# Designing a nanobody surface for a glutaredoxin family protein

The target is a glutaredoxin family protein from a Nevskia species, possibly one domain of a longer chain. Glutaredoxins are small proteins best known for thiol-disulfide chemistry. The binder is a nanobody, a single antibody domain that reaches its target mainly through three variable loops, CDR1 to CDR3. All the complexes here are computer models, and every verdict on binding is a prediction drawn from them, not a measurement.

Target sequence: MADTSALTLLSREGCGLCEEFHEAFAAACPDLLPRLTVADVDSRAGWAGRWGKVIPVLIDDHGTLLCETFFDEHRLRAALADGAGR

Starting nanobody sequence: QVQLQESGGGLVQAGGSLRLSCAASGTISDDNIMGWYRQAPGKEREFVATIASDGRTYYADSVKGRFTISRDNAKNTVYLQMNSLKPEDTAVYYCAVFIKDRGTGIFTDQYWGQGTQVTVSS

A model of the two together, with the target as the first chain:
Amino acid sequence: MADTSALTLLSREGCGLCEEFHEAFAAACPDLLPRLTVADVDSRAGWAGRWGKVIPVLIDDHGTLLCETFFDEHRLRAALADGAGR
Amino acid sequence: QVQLQESGGGLVQAGGSLRLSCAASGTISDDNIMGWYRQAPGKEREFVATIASDGRTYYADSVKGRFTISRDNAKNTVYLQMNSLKPEDTAVYYCAVFIKDRGTGIFTDQYWGQGTQVTVSS
């Protein structure tokens, strides 16, 4: 069973900040954990150019930035609430 | 490669108790998070409780104080003790495990059970 909307963590192999981001996410947002997917930021040229130097980046299925660099639950939940109006 | 089998669901009167079990087949030895999620008819799936391999637990506000999650790492089994059940707890309960992805080191490989029905009558 999969969630109907994905949250994508843009990452790269060996990214320590990405691992720390995910640990904080899992601790604070277990309700959202089923929606989380991980992608290599270099797997798409559009992602690599836009976010390749600023990972970790969490985006929604529309490409909207939800949270970046360090996990921030308040910022994430506020961004998700804004996106729900679209 | 990992299969989850829930058991322990059933029909119970309000105020009663049930204990759910979920055994993972295959090897799940290291960093993982196991948990319970539920889905009532006409509603979206909601978080119930999670437990990490190091024992850290998290609960939805709606079940705090009534439900207790635990795990037996030797058996790769997670349990949900549900006390003081309410009709609002009626749902299909799904077991999940989140396993670290070998490429990124992040818990994104996920496996789900088929679900077990819990029905709480008033």

Residues are numbered sequentially along each chain as shown, not by an antibody scheme.

The chemical problem is a mixed surface. The target offers small and greasy side chains, such as Ala26, Ala27, Leu33, Pro34 and Val38, but acidic Glu13, Glu19 and Glu23 lie among them, with His22 close by. A binder has to cover the greasy parts without stranding polar groups. In the starting model, the binder's Phe98 covers the target's Leu33 and Pro34, its Ile106 sits against Cys18, His22 and Val38, and its framework residues Tyr37, Phe47 and Trp112 settle around Pro30 and Pro34. Each variant below is compared with the current lead, which at first is this starting design.

## Asparagine in place of Tyr58

This variant puts asparagine in place of Tyr58 in CDR2. It is predicted to bind about as well as the current lead, which stays as it is. The binder's Tyr58 rests its ring on the target's Ala27. Asn58 instead hydrogen-bonds to the backbone of Ala27 and touches Pro30. A plausible reading is that the new polar contact makes up for the lost aromatic surface.

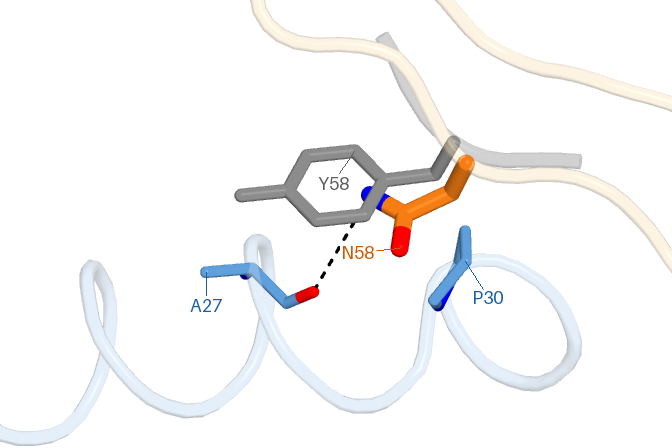
The substitution of asparagine for Tyr58, with the old side chain in gray, the new one in orange and the target's Ala27 and Pro30 in blue. In every panel, a dashed line is a polar contact in that particular model; a bond that most other predictions lack is treated as absent in the text.

## Leucine in place of Ile106

Here leucine takes the place of Ile106, near the middle of CDR3. By the predicted score the variant is level with the current lead, and the lead is kept. The binder's Ile106 lies against the target's Cys18, His22 and Val38; Leu106 keeps the last two and trades Cys18 for Glu19. The two side chains are similar in size and equally greasy, which probably explains the small effect.

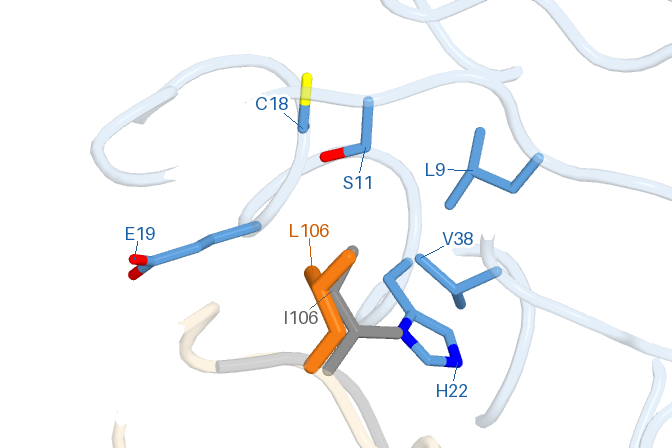
Leucine in place of Ile106, shown with target residues including Cys18, Glu19, His22 and Val38.

## Asparagine in place of Tyr58, leucine in place of Thr108, asparagine in place of Gln110

This variant combines three substitutions: asparagine for Tyr58, leucine for Thr108 and asparagine for Gln110. It is a poorer predicted binder, so the current lead stands. The binder's Thr108 had packed against the target's Val38, but Leu108 has no lasting contact. Gln110 had hydrogen-bonded to the backbone of Pro34, whereas the shorter Asn110 only grazes Leu33, Pro34 and Leu36. Asn58 alone made little difference, so suspicion falls on the two CDR3 substitutions, though nothing here separates them.

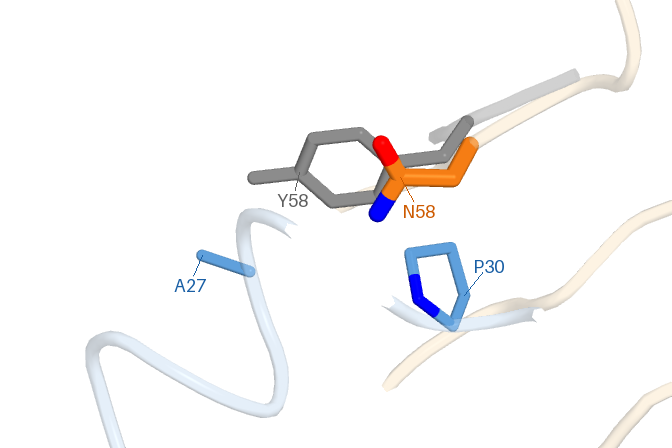
Asparagine in place of Tyr58 in the triple variant, shown with the target's Ala27 and Pro30.

## Valine in place of Thr50, glycine in place of Phe98, glutamine in place of Ile106

Three substitutions again arrive together: valine for Thr50 in CDR2, and glycine for Phe98 and glutamine for Ile106 in CDR3. The variant is expected to reduce affinity severely, and the current lead remains. In the lead, the binder's Phe98 covers the target's Leu33 and Pro34, Ile106 fills the area by Cys18, His22 and Val38, and Thr50 lightly touches Pro30. The model of the variant settles on no trustworthy placement, so its new contacts cannot be read. Removing one large greasy side chain and making another polar is a likely cause, but the shares cannot be divided.

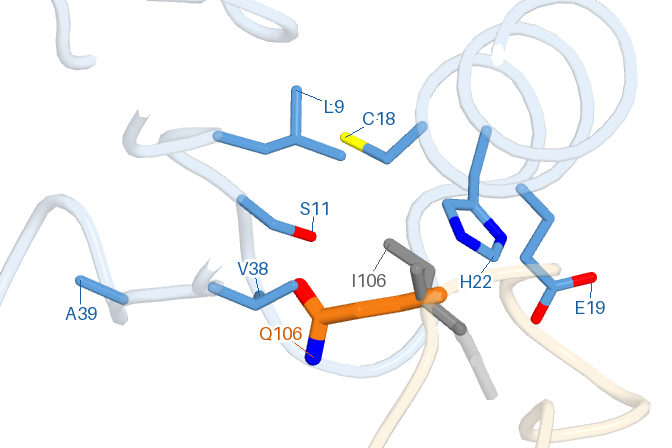
Glutamine in place of Ile106, with the variant laid onto the earlier design's pose, near target residues including Cys18, His22 and Val38.

## Phenylalanine in place of Ala52

This variant places phenylalanine at Ala52 in CDR2. It is a better predicted binder and becomes the current lead. The binder's Ala52 had no steady partner on the target, while Phe52 lies across Ala26 and Ala27. The binder's unchanged Arg56 also now forms a salt bridge with the target's Glu23. The likely gain is a large aromatic surface over two small greasy residues, perhaps helped by the new pairing of opposite charges.

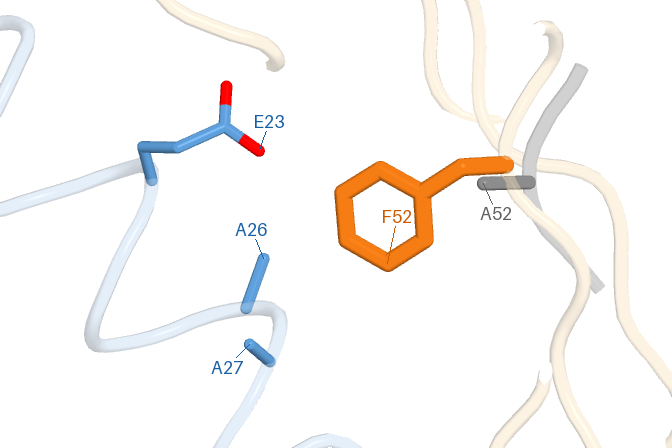
Phenylalanine in place of Ala52, shown with the target's Glu23, Ala26 and Ala27.

## Leucine in place of Ile106, now beside Phe52

Leucine replaces Ile106 once more, this time in the lead that carries Phe52. The variant is predicted neither to strengthen nor to weaken binding noticeably, and the lead is unchanged. The binder's Ile106 now contacts the target's Cys18, Glu19, His22 and Val38, yet Leu106 is modeled only brushing Ser11 and Cys18. So much lost contact would suggest a penalty, and the contacts do not explain why none appears.

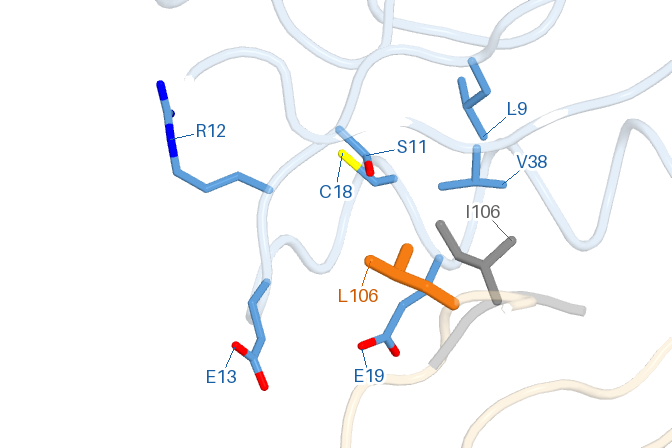
Leucine in place of Ile106 in the Phe52 design, shown with target residues including Ser11, Cys18, Glu19 and Val38.

## Proline in place of Gly103, leucine in place of Ile106

Proline for Gly103 joins leucine for Ile106, both in CDR3. The pair is about equal to the current lead by the predicted score and is not carried forward. The binder's Gly103 had no steady contact, and Pro103 just reaches the target's Glu13. Leu106 rests on Glu19, His22 and Val38, giving up Cys18, while the neighboring Thr104 gains contact with Val38. These small exchanges may simply cancel.

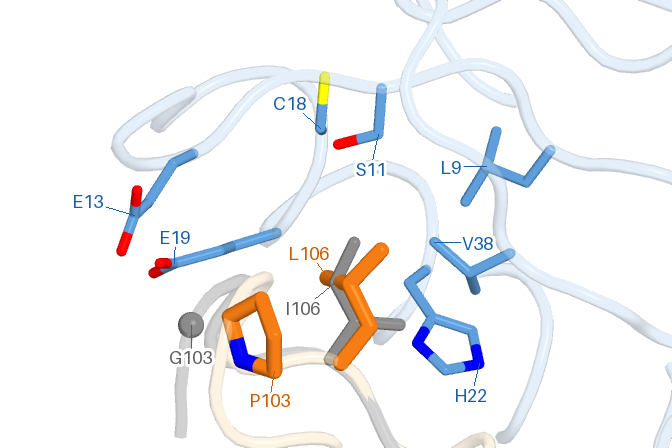
Proline in place of Gly103 and leucine in place of Ile106, shown with target residues including Glu13, Glu19, His22 and Val38.

## Valine in place of Ile33, arginine in place of Thr50, aspartate in place of Phe52

This variant changes Ile33 in CDR1 to valine, and Thr50 and Phe52 in CDR2 to arginine and aspartate. It is predicted to weaken binding drastically, so the current lead is retained. In that lead, the binder's Phe52 covers the target's Ala26 and Ala27, Ile33 skims Ala26 and Leu33, and Thr50 skims Pro30. The variant has no reliable modeled placement from which to read contacts. Aspartate is small and charged, a poor stand-in for an aromatic ring over alanines and an unfavorable neighbor for Glu23, but the other two substitutions may contribute.

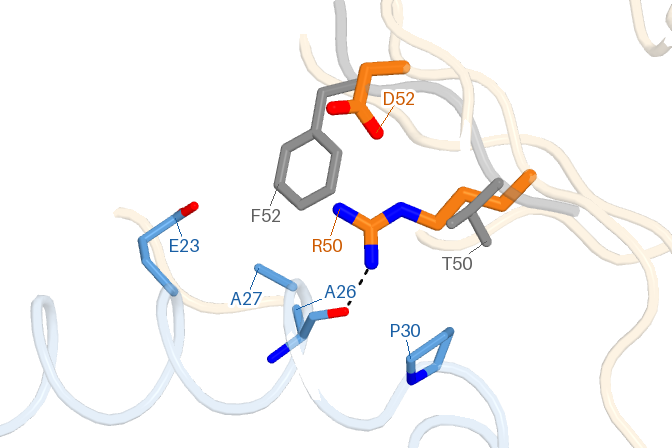
Arginine in place of Thr50 and aspartate in place of Phe52, shown with the target's Glu23, Ala26, Ala27 and Pro30.

## Isoleucine in place of Thr104

Isoleucine stands in place of Thr104 in CDR3. Predicted binding is essentially unchanged, and the lead stays. The binder's Thr104 only skims the target's Glu19, and Ile104 only skims Glu13. A greasy side chain probably gains little from a slight touch on a charged one.

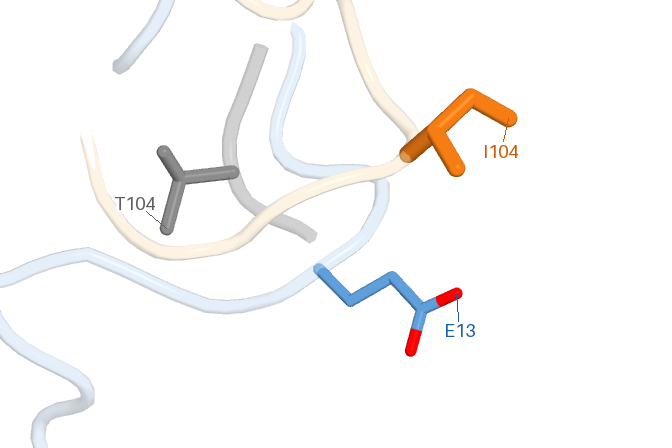
Isoleucine in place of Thr104, with the old binder laid onto the new pose, near the target's Glu13.

## Glutamine in place of Gly105

Glutamine replaces Gly105 in CDR3. The variant scores on a par with the current lead in the prediction and does not displace it. The binder's Gly105 touches the target's Glu19 lightly, and Gln105 packs against it more fully. The added contact is with a charged residue that water can also serve well, which may be why it brings no visible benefit.

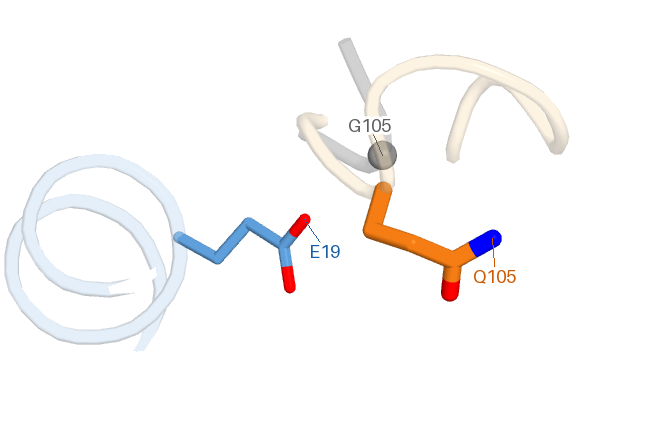
Glutamine in place of Gly105, shown with the target's Glu19.

## Alanine in place of Gly103, leucine in place of Ile106

Alanine for Gly103 is paired with leucine for Ile106. The expected affinity is much the same as the lead's, and the lead is kept. The binder's Ala103 grazes the target's Glu13, where glycine had no steady contact, and Leu106 again holds Glu19, His22 and Val38 without Cys18. Alanine adds very little surface, consistent with the flat result.

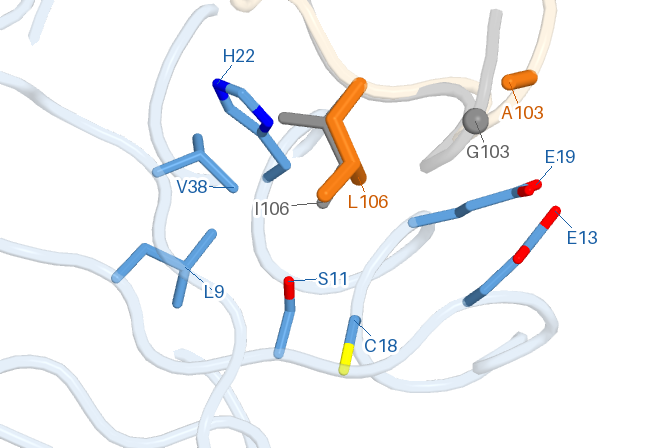
Alanine in place of Gly103 and leucine in place of Ile106, shown with target residues including Glu13, Glu19, His22 and Val38.

## Leucine in place of Phe52, proline in place of Arg56

Two CDR2 positions change: leucine for Phe52 and proline for Arg56. The variant is inferior by the predicted score, and the current lead stays. The binder's Leu52 loses the target's Ala26 and Ala27, and Pro56, having no charge, cannot keep the salt bridge with Glu23. Both losses plausibly matter, and the pair does not show which matters more.

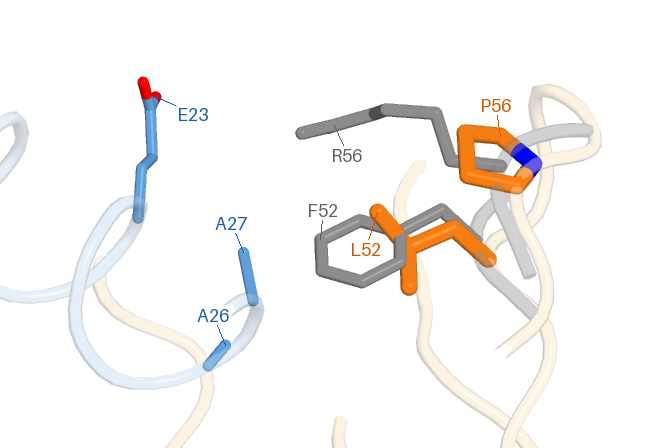
Leucine in place of Phe52 and proline in place of Arg56, shown with the target's Glu23, Ala26 and Ala27.

## Serine in place of Gly103, glycine in place of Thr104

Serine replaces Gly103 and glycine replaces Thr104. The variant is predicted to hold the target about as well as the current lead, which is not replaced. The binder's Ser103 brushes the target's Glu13, while Gly104 gives up Thr104's faint touch on Glu19. One marginal contact has been swapped for another, so little change is reasonable.

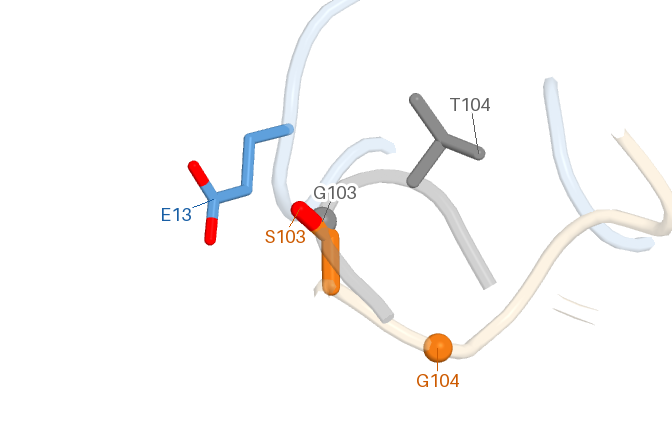
Serine in place of Gly103 and glycine in place of Thr104, with the old binder laid onto the new pose, near the target's Glu13.

## Asparagine in place of Arg56, tyrosine in place of Phe98, tyrosine in place of Gly103

Asparagine replaces Arg56 in CDR2, and tyrosine replaces both Phe98 and Gly103 in CDR3. This is expected to reduce affinity, and the lead is unchanged. The binder's Asn56 no longer pairs with the target's Glu23. Tyr98 still covers Leu33 but loses Pro34, and Tyr103 merely skims Glu13. The missing charge pair and the reduced greasy contact are both candidates, with no way to rank them.

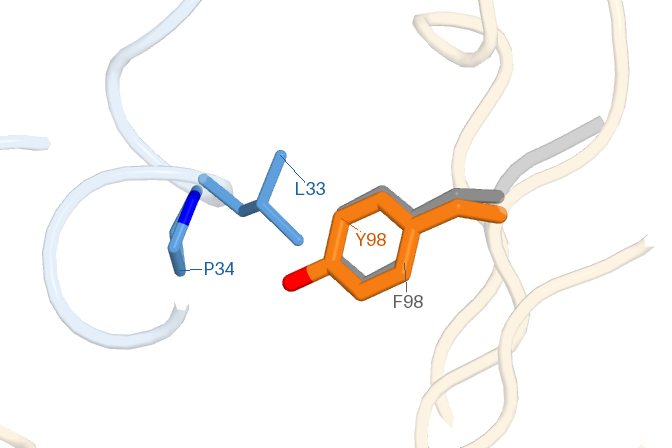
Tyrosine in place of Phe98, shown with the target's Leu33 and Pro34.

## Phenylalanine in place of Gln110

Phenylalanine takes the place of Gln110, near the end of CDR3. The variant is a poorer predicted binder than the current lead, which remains. The binder's Gln110 packs against the target's Pro34 and hydrogen-bonds to its backbone. Phe110 only grazes that proline, and its side chain cannot form a hydrogen bond of that kind. The lost polar contact is the likely reason, and here a single substitution carries the result.

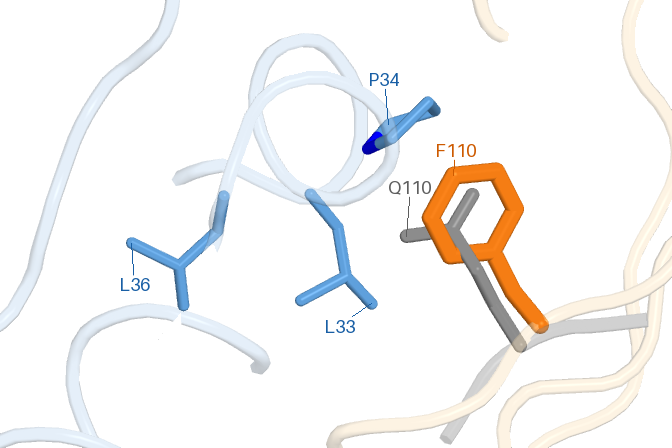
Phenylalanine in place of Gln110, shown with the target's Leu33, Pro34 and Leu36.

## Valine in place of Thr108, tyrosine in place of Gln110

Valine replaces Thr108 and tyrosine replaces Gln110. Binding is predicted to weaken, so the lead stays. The binder's Val108 keeps its contact with the target's Val38, but Tyr110 moves to Leu33 and leaves behind both the packing on Pro34 and the hydrogen bond to its backbone. That loss resembles the one seen with Phe110, so position 110 is the likelier source, though the pair does not prove it.

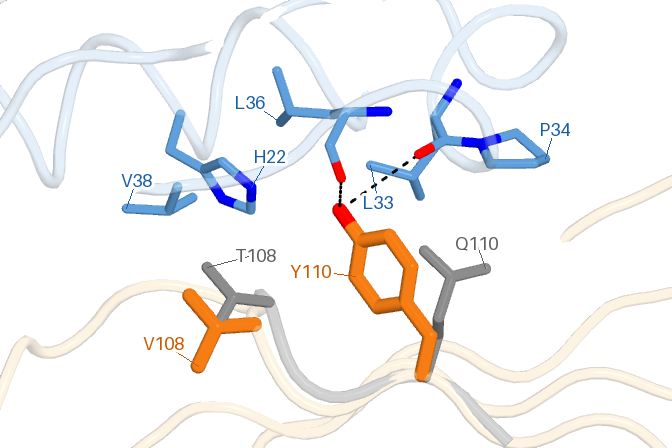
Valine in place of Thr108 and tyrosine in place of Gln110, shown with target residues including Leu33, Pro34 and Val38.

## Isoleucine in place of Thr104, leucine in place of Ile106, tyrosine in place of Phe107

Three CDR3 neighbors change together: isoleucine for Thr104, leucine for Ile106 and tyrosine for Phe107. The variant is superior by the predicted score and becomes the current lead. The binder's Ile104 still only skims the target's Glu19, and Leu106 keeps Glu19, His22 and Val38. Phe107 had barely reached His22; Tyr107 packs on it, forms a backbone hydrogen bond to it and adds a hydrogen bond to Glu23. The first two substitutions were neutral alone, so tyrosine's polar hydroxyl is a plausible source of the gain, but Tyr107 is never tested by itself.

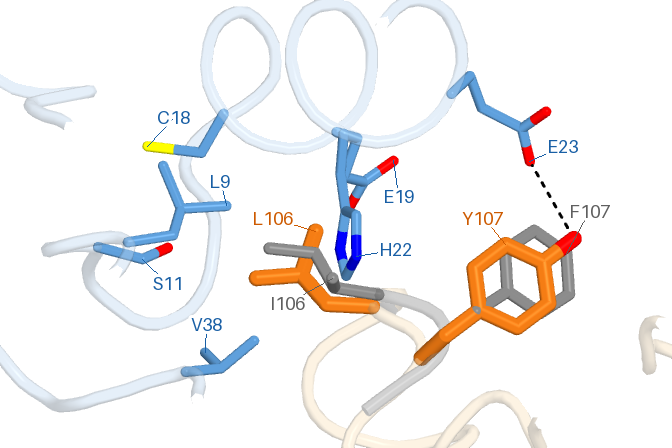
Leucine in place of Ile106 and tyrosine in place of Phe107, shown with target residues including Glu19, His22, Glu23 and Val38.

## Serine in place of Arg102, proline in place of Gly103

Serine replaces Arg102 and proline replaces Gly103 in the lead that now carries Ile104, Leu106 and Tyr107. The variant is predicted to strengthen binding and is the new current lead. Neither Arg102 nor Ser102 has a steady contact, whereas the binder's Pro103 packs on the target's Glu13. Beside it, the unchanged Ile104 gains contact with Arg12 and Glu13 and a backbone hydrogen bond to Ser11. In exchange, Leu106 leaves Val38 and Tyr107 loses its backbone hydrogen bond to His22. Proline's rigidity may favor this loop arrangement, but the role of Ser102 remains unresolved.

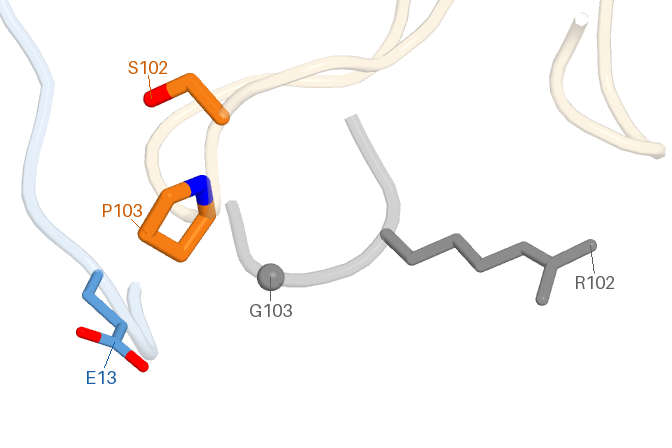
Serine in place of Arg102 and proline in place of Gly103, shown with the target's Glu13.

## The final design

The last lead is the best design overall, and it is predicted to bind far better than the starting nanobody. It carries Phe52, Ser102, Pro103, Ile104, Leu106 and Tyr107, and its modeled interface is a confident one.

Final nanobody sequence: QVQLQESGGGLVQAGGSLRLSCAASGTISDDNIMGWYRQAPGKEREFVATIFSDGRTYYADSVKGRFTISRDNAKNTVYLQMNSLKPEDTAVYYCAVFIKDSPIGLYTDQYWGQGTQVTVSS

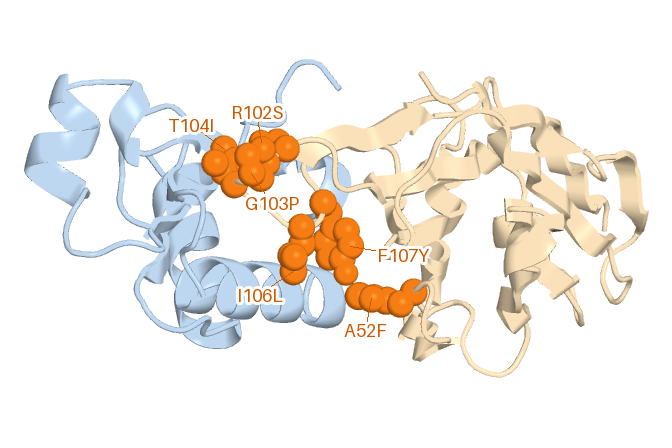
The whole final complex, with the target in pale blue, the binder in pale orange and the side chains that differ from the start as orange spheres.

## What this target wants from a binder

The predictions favor a large aromatic side chain at binder position 52, over the target's Ala26 and Ala27. Phenylalanine there is the clearest single gain; leucine and aspartate appear only in weaker variants, each alongside other changes. Nearby, a positive charge at position 56 suits Glu23. Both variants that remove it do worse, but neither isolates it. Position 58 is more forgiving, since asparagine can replace tyrosine on its own.

At position 110 the predictions favor keeping glutamine, whose side chain bonds to the backbone of the target's Pro34. Phenylalanine alone is worse, and asparagine and tyrosine fare no better in combination. Phe98 is best kept as a greasy cover for Leu33 and Pro34, although its replacements were never tried alone. Thr108 sits well against Val38, and the tests leave open how much it matters.

Position 106 accepts isoleucine or leucine almost equally, and polar glutamine there appears only in a variant that fails badly. Tyrosine at 107 can reach both His22 and Glu23, a promising match that still needs isolating. From 103 to 105, many substitutions change little, so a light touch on Glu13 or Glu19 is a weak goal by itself. Proline at 103 with isoleucine at 104 looks useful in the final loop, where Ile104 reaches Ser11, Arg12, Glu13, Val38, Ala39 and Asp40.

The framework residues Tyr37, Phe47 and Trp112 still hold the area around Pro30 and Pro34. They were never varied, so leaving them alone is the cautious choice. Above all, the predictions advise against trading greasy cover for polar or tiny side chains, and against giving up the hydrogen bond at Pro34.